# Antibody Fv variants against ribosomal RNA large subunit methyltransferase H

Target, ribosomal RNA large subunit methyltransferase H from Zymomonas mobilis subsp. mobilis: MKIHIIARGRIGRSPEGELVERYMKRLSWPYRITELPDRASNAPLPPAPPHSITVAMDEKGKTWRSMEFAQKIGNWQDEGRSEIRFLIGAADGLREEERAAADMYFAFGAATWPHMLARAMLAEQLWRASAILSGHPYHREG

Starting Fv, with heavy (H:) and light (L:) chains each numbered sequentially: VH: QVQLVQSGAEVKKPGSSVKVSCKASGGTLVDYPVHWVRQAPGQGLEWIGRILAAKDETNYNQKFKGRATITADKSTSTAYMELSSLRSEDTAVYYCARVRYSLLGAMAYWGQGTLVTVSS VL: QIQLTQSPSSLSASVGDRVTITCSASSSVFFFYWYQQKPGKAPKAWIYYASSLVSGVPSRFSGSGSGTDYTLTISSLQPEDFATYYCQQLSSSSVTFGGGTKVEIK

Backbone model:
């Protein structure tokens, strides 16, 4: 099973970008990150592979505790899903066609987060889920 | 759907080694922790160790460090447990078990068990 | 090196009785599980994450607890519940089992 983050906007050498890199390198799953232009017309999403799941990161999405998030990913791995795709929109959110392409919607609680910070938060939660599922220790520092 | 088939019963002399195999059908072992657990006659369950082959990770019960070696062949979805310097107290049924991630790592699939008898 | 002390080691009860099995850890554990084993058979996963029933487990079974103290309860014992029950912890990729509780029907 592969993890694919598809995000609008270039994160660069920002503090958020350093956090994303740190957490994603620790995942137990193979991963890739695709950055799409945030203000250019119609850069399409990469095509969805067979047996993939697409999750939109949206403030109006469902909120899950870290254990529930880990269990959801574990269910997809046990079902034989080839790839789990996480869509993060630009500062103004996801496009309508991106929302329509998603199988479900997730949020990091009720608050609105800057999209670059949301990318780092997703990376941390993915690492935490990989640690939970493999039985490795993790710390709740901060 | 996932089935684990272990190698057959073995009778061993003290001081020798035994290698038990565990092959998955209807699924894979590579991406999941695979545990080895033994049970001496009339006794409880005792954890030997585990392997996560996709990450080349092994963890052992400290009691068995130096005597137990857990390996896997990724191409055949087969795990192995080798126990050396056998003693009579190593007489037990040896199980392999694979976890389910949807059950947060519970050991959900068990092999049929392999009786290893160490005769003195 | 987390030790699990399971109590009682055996018990006898009548059909319909409420049965409680306890498991105490020497320190806080991260994941906690219960297994049912019948004679001559491999164990079966029964309860995961302390309180979640594996699919197919009867609703008369429940699990509770956190930190160091955990319980398995059978609200109304049935003849098919005759088995040995084991607790298990997982912390830092290390596993420990409790000593087991043999449940016998009077």
């Amino acid at each position: 099973m592969k993890i694919h983050i598809i995000a609008r906007g270039r994160i660069g050498r920002s503090p958020e970008g350093e956090l994303v890199e740190r957490y994603m390198k620790r995942l137990s799953w193979p991963y890739r990150i695709t950055e799409l232009p945030d203000r250019a017309s119609n850069a399409p999403l990469p095509p969805a592979p067979p047996h993939s799941i697409t999750v939109a990161m949206d403030e109006k999405g469902k909120t899950w505790r870290s254990m529930e998030f880990a269990q959801k990913i574990g269910n997809w791995q046990d079902e034989g899903r080839s790839e789990i795709r996480f869509l993060i929109g630009a500062a103004d959110g996801l496009r309508e066609e991106e929302r329509a392409a998603a199988d479900m919607y997730f949020a990091f609680g009720a608050a609105t987060w800057p999209h670059m910070l949301a990318r780092a938060m997703l990376a941390e939660q993915l690492w935490r889920a990989s640690a939970i599922l493999s039985g490795h220790p993790y710390h709740r520092e901060g | 759907q996932v089935q684990l088939v272990q190698s057959g019963a073995e009778v061993k002399k003290p001081g020798s080694s035994v290698k038990v195999s565990c092959k998955a059908s209807g699924g894979t072992l590579v991406d999941y922790p695979v545990h080895w657990v033994r049970q001496a006659p009339g006794q409880g369950l005792e954890w030997i160790g585990r392997i996560l082959a996709a990450k080349d990770e092994t963890n052992y019960n400290q009691k068995f460090k130096g005597r137990a070696t857990i390996t896997a062949d990724k191409s055949t979805s087969t795990a192995y447990m080798e126990l050396s310097s056998l003693r009579s107290e190593d007489t037990a049924v040896y199980y392999c078990a694979r976890v389910r991630y949807s059950l947060l790592g519970a050991m959900a699939y068990w092999g049929q068990g392999t009786l290893v008898t160490v005769s003195s | 090196q987390i030790q699990l002390t399971q109590s009682p080691s055996s018990l006898s009860a009548s059909v319909g009785d409420r049965v409680t099995i306890t498991c105490s850890a020497s320190s806080s554990v991260f994941f906690f599980y219960w297994y049912q084993q019948k004679p001559g058979k491999a164990p079966k996963a029964w309860i995961y994450y302390a309180s979640s029933l594996v699919s197919g487990v009867p609703s008369r079974f429940s699990g509770s607890g956190s930190g160091t103290d955990y319980t398995l309860t059978i609200s109304s014992l049935q003849p098919e519940d005759f088995a040995t029950y084991y607790c298990q912890q997982l912390s830092s990729s290390s596993v420990t089992f409790g000593g087991g509780t043999k449940v016998e029907i009077k």

All structures and effects described here were computed, and none rests on a binding measurement.

## Contacts around target Gln71, Asp78 and His136

Trial 1 combined H:Y32H, H:E57D and H:Y101P and was predicted to be deleterious. In the parent sequence, the best design at that point, H:Tyr32 of CDR-H1 hydrogen-bonded to target Asp78 and H:Glu57 of CDR-H2 to target His136. H:Tyr101 of CDR-H3 lay against target Gly74, Gln77 and Leu133, with its backbone bonded to Asp78. Proline restricts the backbone and has no amide hydrogen, so it may have disturbed that arrangement, but the variant could not be placed reliably on the target.

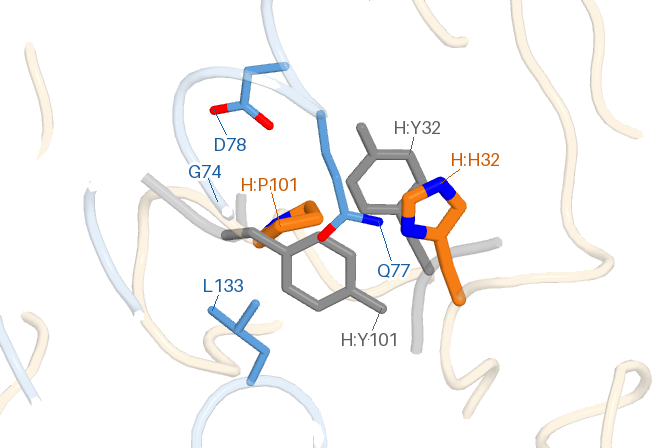
H:Y101P and H:Y32H beside target Gly74, Gln77, Asp78 and Leu133, with old side chains gray, new ones orange and target residues blue. Throughout, dashed lines are the polar contacts of just the one model drawn; a bond that most other predictions lack is treated as absent in the text.

In trial 2, H:R50Y, H:L104V and L:S93Y together were predicted to be deleterious. H:Arg50 of CDR-H2 had only grazed target Ser134 and His136, while H:Leu104 of CDR-H3 rested on target Gln71. L:Ser93 of CDR-L3 had hydrogen-bonded to target His136 and the Gly135 backbone. Tyrosine may be too bulky for so close an approach, although the new binding mode was too uncertain to show this.

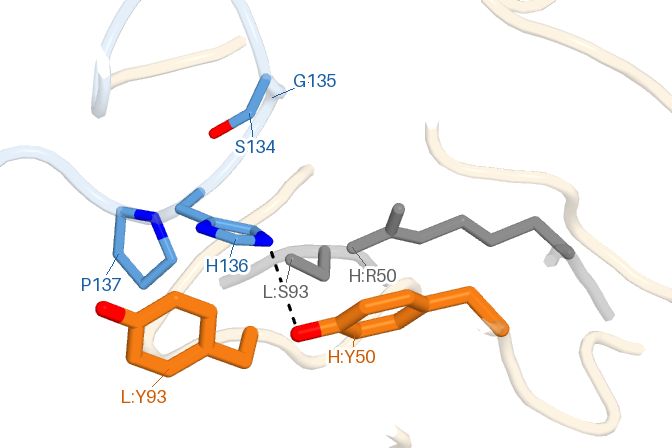
L:S93Y and H:R50Y near target Ser134, Gly135, His136 and Pro137.

Trial 3 made H:L104Q, L:Y49V and L:S93L, and the prediction was deleterious. The changes replaced the leucine on target Gln71, a CDR-L2 ring on target Met67, and the serine bonded to target Gly135 and His136. Valine has less reach than tyrosine, and leucine has no hydroxyl. Without a dependable model of the complex, both remained only possible causes.

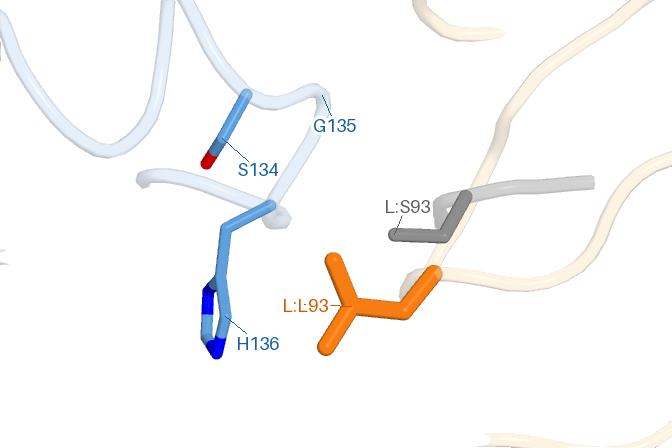
L:S93L with target Ser134, Gly135 and His136.

H:Y101D, L:Y48S and L:S92W, tested in trial 4, were predicted to be strongly deleterious. The framework residue L:Tyr48 had hydrogen-bonded to target Gln71, and L:Ser92 of CDR-L3 had touched target Pro137. Aspartate at H:101 would give up a broad packing surface and put a negative charge near target Asp78. Repulsion was plausible, but the variant's contacts could not be assigned with confidence. The starting Fv remained the parent sequence.

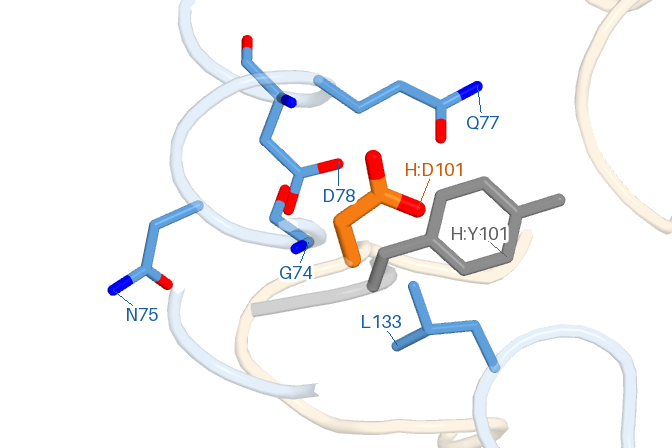
H:Y101D, laid onto the parent's pose, with target Gly74, Asn75, Gln77, Asp78 and Leu133.

## The light chain at target Met67 and the Gly135 loop

Trial 5, the single change L:F31L, was predicted to be beneficial. L:Phe31 of CDR-L1 had packed against target Met67 and Ile132, whereas leucine only brushed them. Reduced contact did not explain the gain, though a smaller hydrophobic side chain may have let nearby loops settle differently. This variant became the parent sequence.

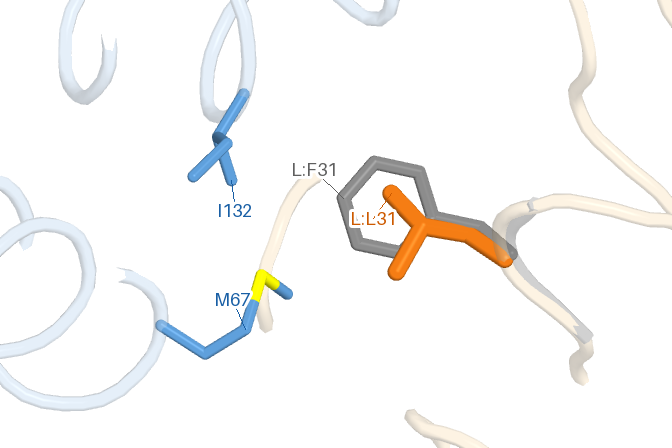
L:F31L beside target Met67 and Ile132.

For L:L90T in trial 6, the predicted effect was neutral. Threonine met target Gly135 just as leucine had, suggesting that this CDR-L3 position could accept a smaller, more polar residue that still reached the loop. The change was not kept.

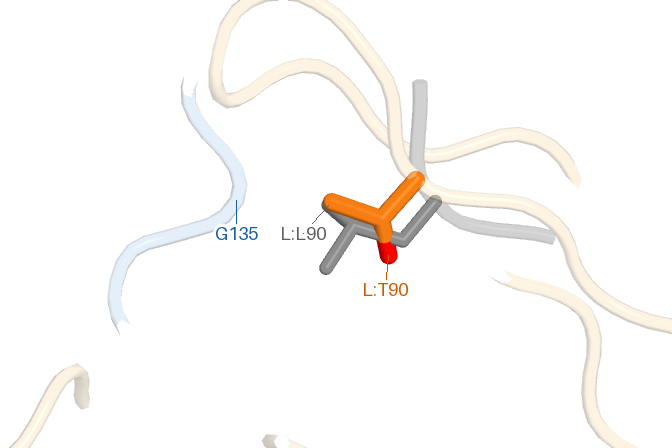
L:L90T next to target Gly135.

Trial 7 joined H:K55E, L:F30L and L:S93N and was predicted to be strongly deleterious. H:Glu55 in CDR-H2 kept the lysine's contact with target Ser28 but reversed its charge. L:Phe30 in CDR-L1 had touched target Ile132 and Tyr138, and leucine retained only Tyr138. L:Asn93 packed against target His136 and bonded to its backbone, where serine had bonded to its side chain. The charge reversal, lost hydrophobic contact and larger residue at L:93 could each have contributed.

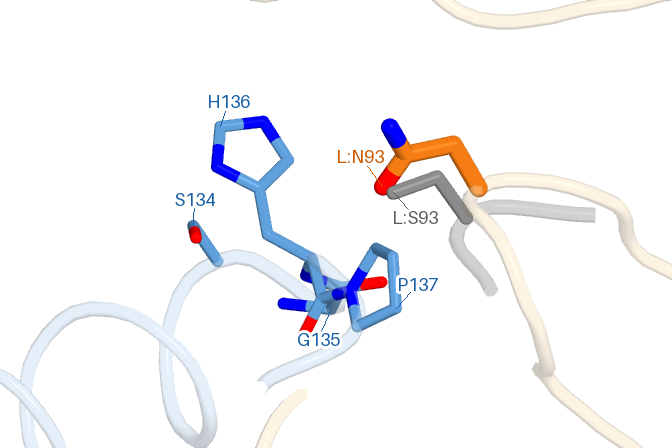
L:S93N with target Ser134, Gly135, His136 and Pro137.

L:S93G alone, in trial 8, was predicted to be neutral. The serine's hydrogen bond to target His136 gave way to one between the glycine backbone and that of target Gly135. This looked like an even exchange and implied that the hydroxyl was dispensable. The parent sequence kept its serine.

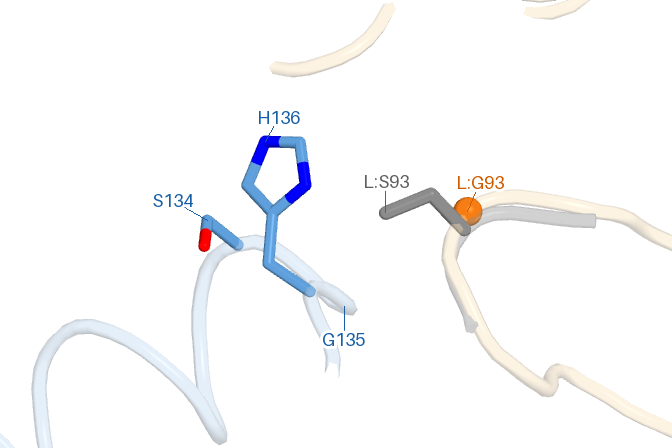
L:S93G near target Ser134, Gly135 and His136.

Trial 9 tested L:L90G, which was predicted to be deleterious. Glycine made no lasting contact with the target, and although L:Ser92 gained packing and a hydrogen bond at target Gly135, these apparently did not compensate. Alongside the threonine result, this suggested that L:90 needed a side chain, either to fill space or to limit the flexibility of CDR-L3.

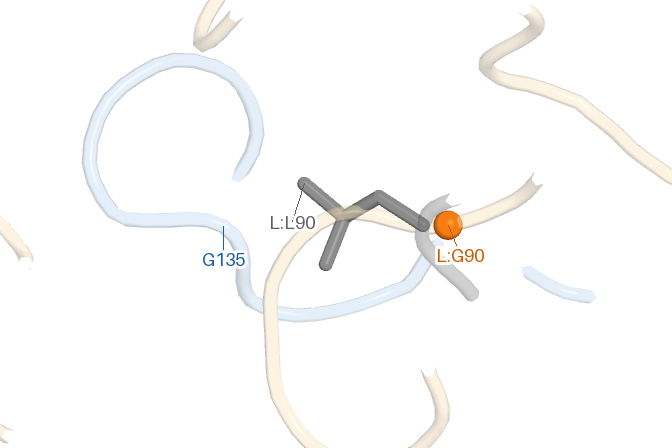
L:L90G next to target Gly135.

## Both chains along the target's Asp78 helix and Ser134 region

In trial 10, the combination of H:Y101M, L:Y48T and L:S92Y was predicted to be deleterious. H:Met101 preserved the tyrosine's contacts, while L:Thr48 lost the hydrogen bond to target Gln71. L:Tyr92 lay on target Pro137 and Tyr138, where serine had only skimmed Gly135 and Pro137. Contacts also appeared with target Leu27, Gln77 and Ile132, yet the design fared worse. The lost Gln71 bond or the bulk at L:92 may have been responsible.

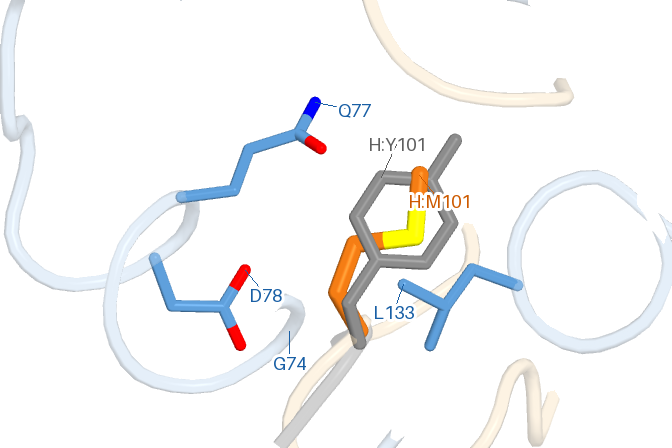
H:Y101M among target Gly74, Gln77, Asp78 and Leu133.

Trial 11 brought together H:R100L, L:Y49H and L:S93G and was predicted to be beneficial. H:Leu100 in CDR-H3 packed against target Asp78, which arginine had scarcely reached despite its complementary charge. L:His49 touched target Met67 more lightly than tyrosine had, and L:Gly93 again traded the His136 bond for a backbone bond to target Gly135. H:Asp31 and H:Tyr32 gained contacts with target Gln77, while L:Phe30 left target Tyr138.

Because L:S93G had been neutral alone, the gain probably came from the other changes or from the combination. All three entered the parent sequence.

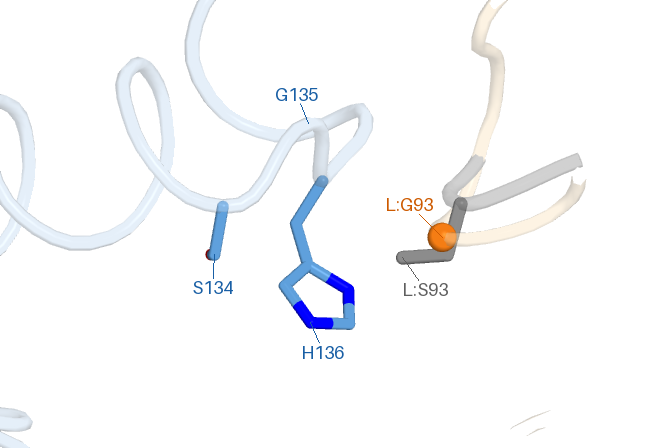
L:S93G beside target Ser134, Gly135 and His136.

The prediction for H:P33F in trial 12 was beneficial. Proline at this CDR-H1 position had made no stable contact, whereas phenylalanine reached target Ser134, plausibly filling unused space at the end of a helix. H:Lys55 gained a bond to the target Leu27 backbone, L:Phe30 met target His136, and L:His49 settled on target Met67. H:Tyr32 lost its packing on target Gln77, and H:Glu57 its bond to His136. The change was carried forward.

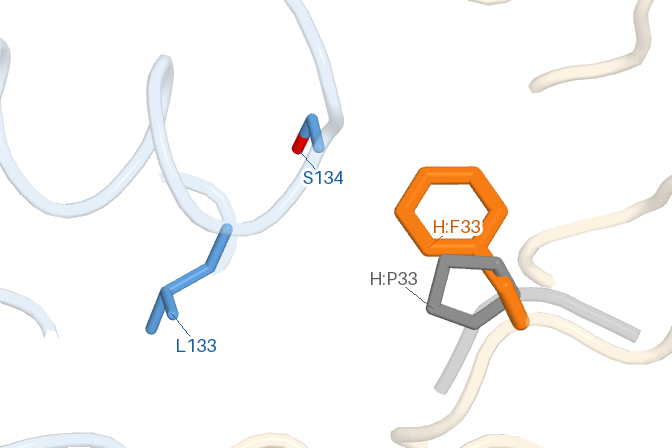
H:P33F with target Leu133 and Ser134.

Trial 13, H:Y101L, was predicted to be neutral. Leucine covered target Gly74, Gln77 and Leu133 and kept the backbone bond to Asp78, as methionine had. Nearby, H:Tyr32 regained packing on target Gln77 and H:Ser102 lost packing on Asp78. The site seemed to need hydrophobic bulk more than an aromatic ring. Tyrosine stayed in the parent sequence.

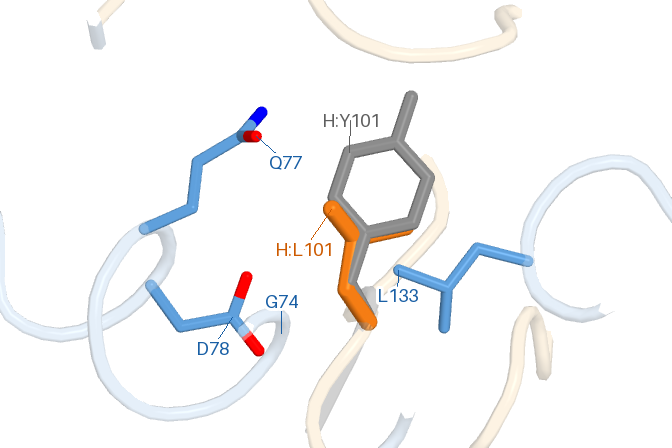
H:Y101L among target Gly74, Gln77, Asp78 and Leu133.

H:R50E, L:L90I and L:S92I made up trial 14 and were predicted to be strongly deleterious. H:Arg50 had by now bonded to the target Ser134 backbone, and glutamate bonded to target His136 instead. L:Ile90 still met target Gly135, but L:Ile92 exchanged a backbone bond to Gly135 for packing on target Pro137 and His139. H:Asp31 and H:Tyr32 also lost their bonds to target Gln77, and L:Phe30 its contact with His136. Such scattered losses suggested that the Fv had shifted.

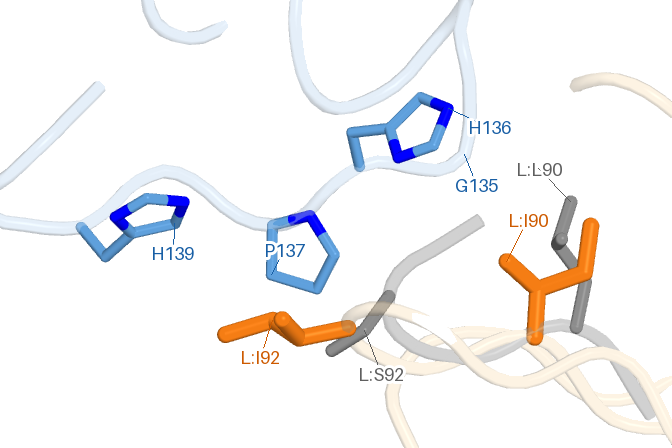
L:S92I and L:L90I near target Gly135, His136, Pro137 and His139.

Trial 15 introduced H:Y32N, H:F33V and L:L90D, with a strongly deleterious predicted effect. H:Tyr32 had bonded to target Asp78 and the Gln77 backbone, but asparagine hardly reached Asp78. H:Val33 and L:Asp90 kept only faint contact with target Ser134 and Gly135, respectively. H:Ser102 lost packing on Asp78 and L:Phe30 on Gly135 and His136, although H:Leu104 gained target Ala70. Shorter reach and a poorly accommodated charge were likely causes, but could not be separated.

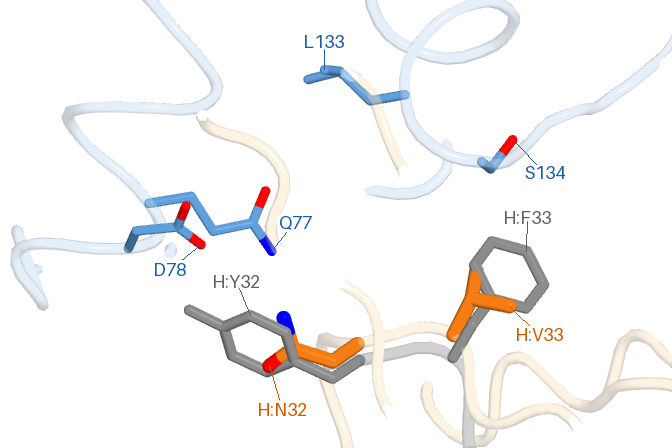
H:Y32N and H:F33V with target Gln77, Asp78, Leu133 and Ser134.

## The whole interface

The best design was the variant from trial 12, carrying H:P33F, H:R100L, L:F31L, L:Y49H and L:S93G. Together these changes were predicted to be strongly beneficial relative to the starting Fv, and the interface was modelled with confidence.

Final sequence: VH: QVQLVQSGAEVKKPGSSVKVSCKASGGTLVDYFVHWVRQAPGQGLEWIGRILAAKDETNYNQKFKGRATITADKSTSTAYMELSSLRSEDTAVYYCARVLYSLLGAMAYWGQGTLVTVSS VL: QIQLTQSPSSLSASVGDRVTITCSASSSVFLFYWYQQKPGKAPKAWIYHASSLVSGVPSRFSGSGSGTDYTLTISSLQPEDFATYYCQQLSSGSVTFGGGTKVEIK

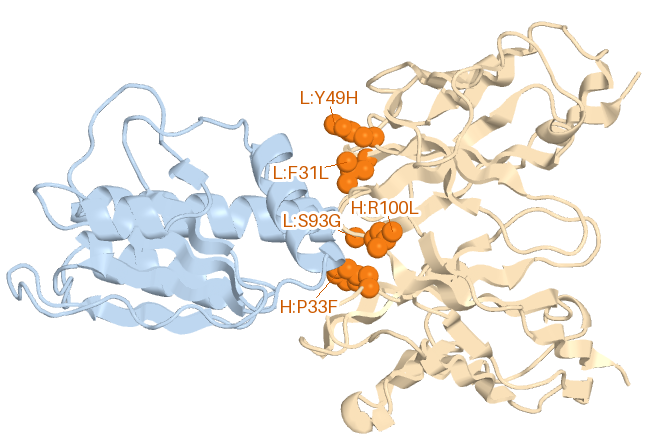
The final complex, with the target pale blue, the binder pale orange and side chains that differ from the start as orange spheres.

The predictions favored a binder that held both the target's Met67 to Asp78 helix and its Ile132 to Pro137 segment. On the helix, H:Tyr32, H:Ser102 and the H:101 backbone hydrogen-bonded to Asp78, and L:Tyr48 to Gln71. H:Leu100, H:Leu104 and L:His49 supplied packing, along with a large hydrophobic residue at H:101, where tyrosine and leucine served about equally.

Along the second segment, they favored phenylalanine at H:33 against target Ser134, leucine over phenylalanine at L:31, and a side chain such as leucine or threonine at L:90. The best design also kept L:Phe30 on the loop, H:Arg50 bonded to the Ser134 backbone, and small residues at L:92 and L:93 whose backbones bonded to Gly135.

Glycine at L:90 was disfavored on its own. The other warnings came only from combined changes and were less certain: proline or aspartate at H:101, shorter side chains at H:32, H:33, L:30 or L:48, larger ones at L:92 or L:93, and negative charge at H:50, H:55 or L:90.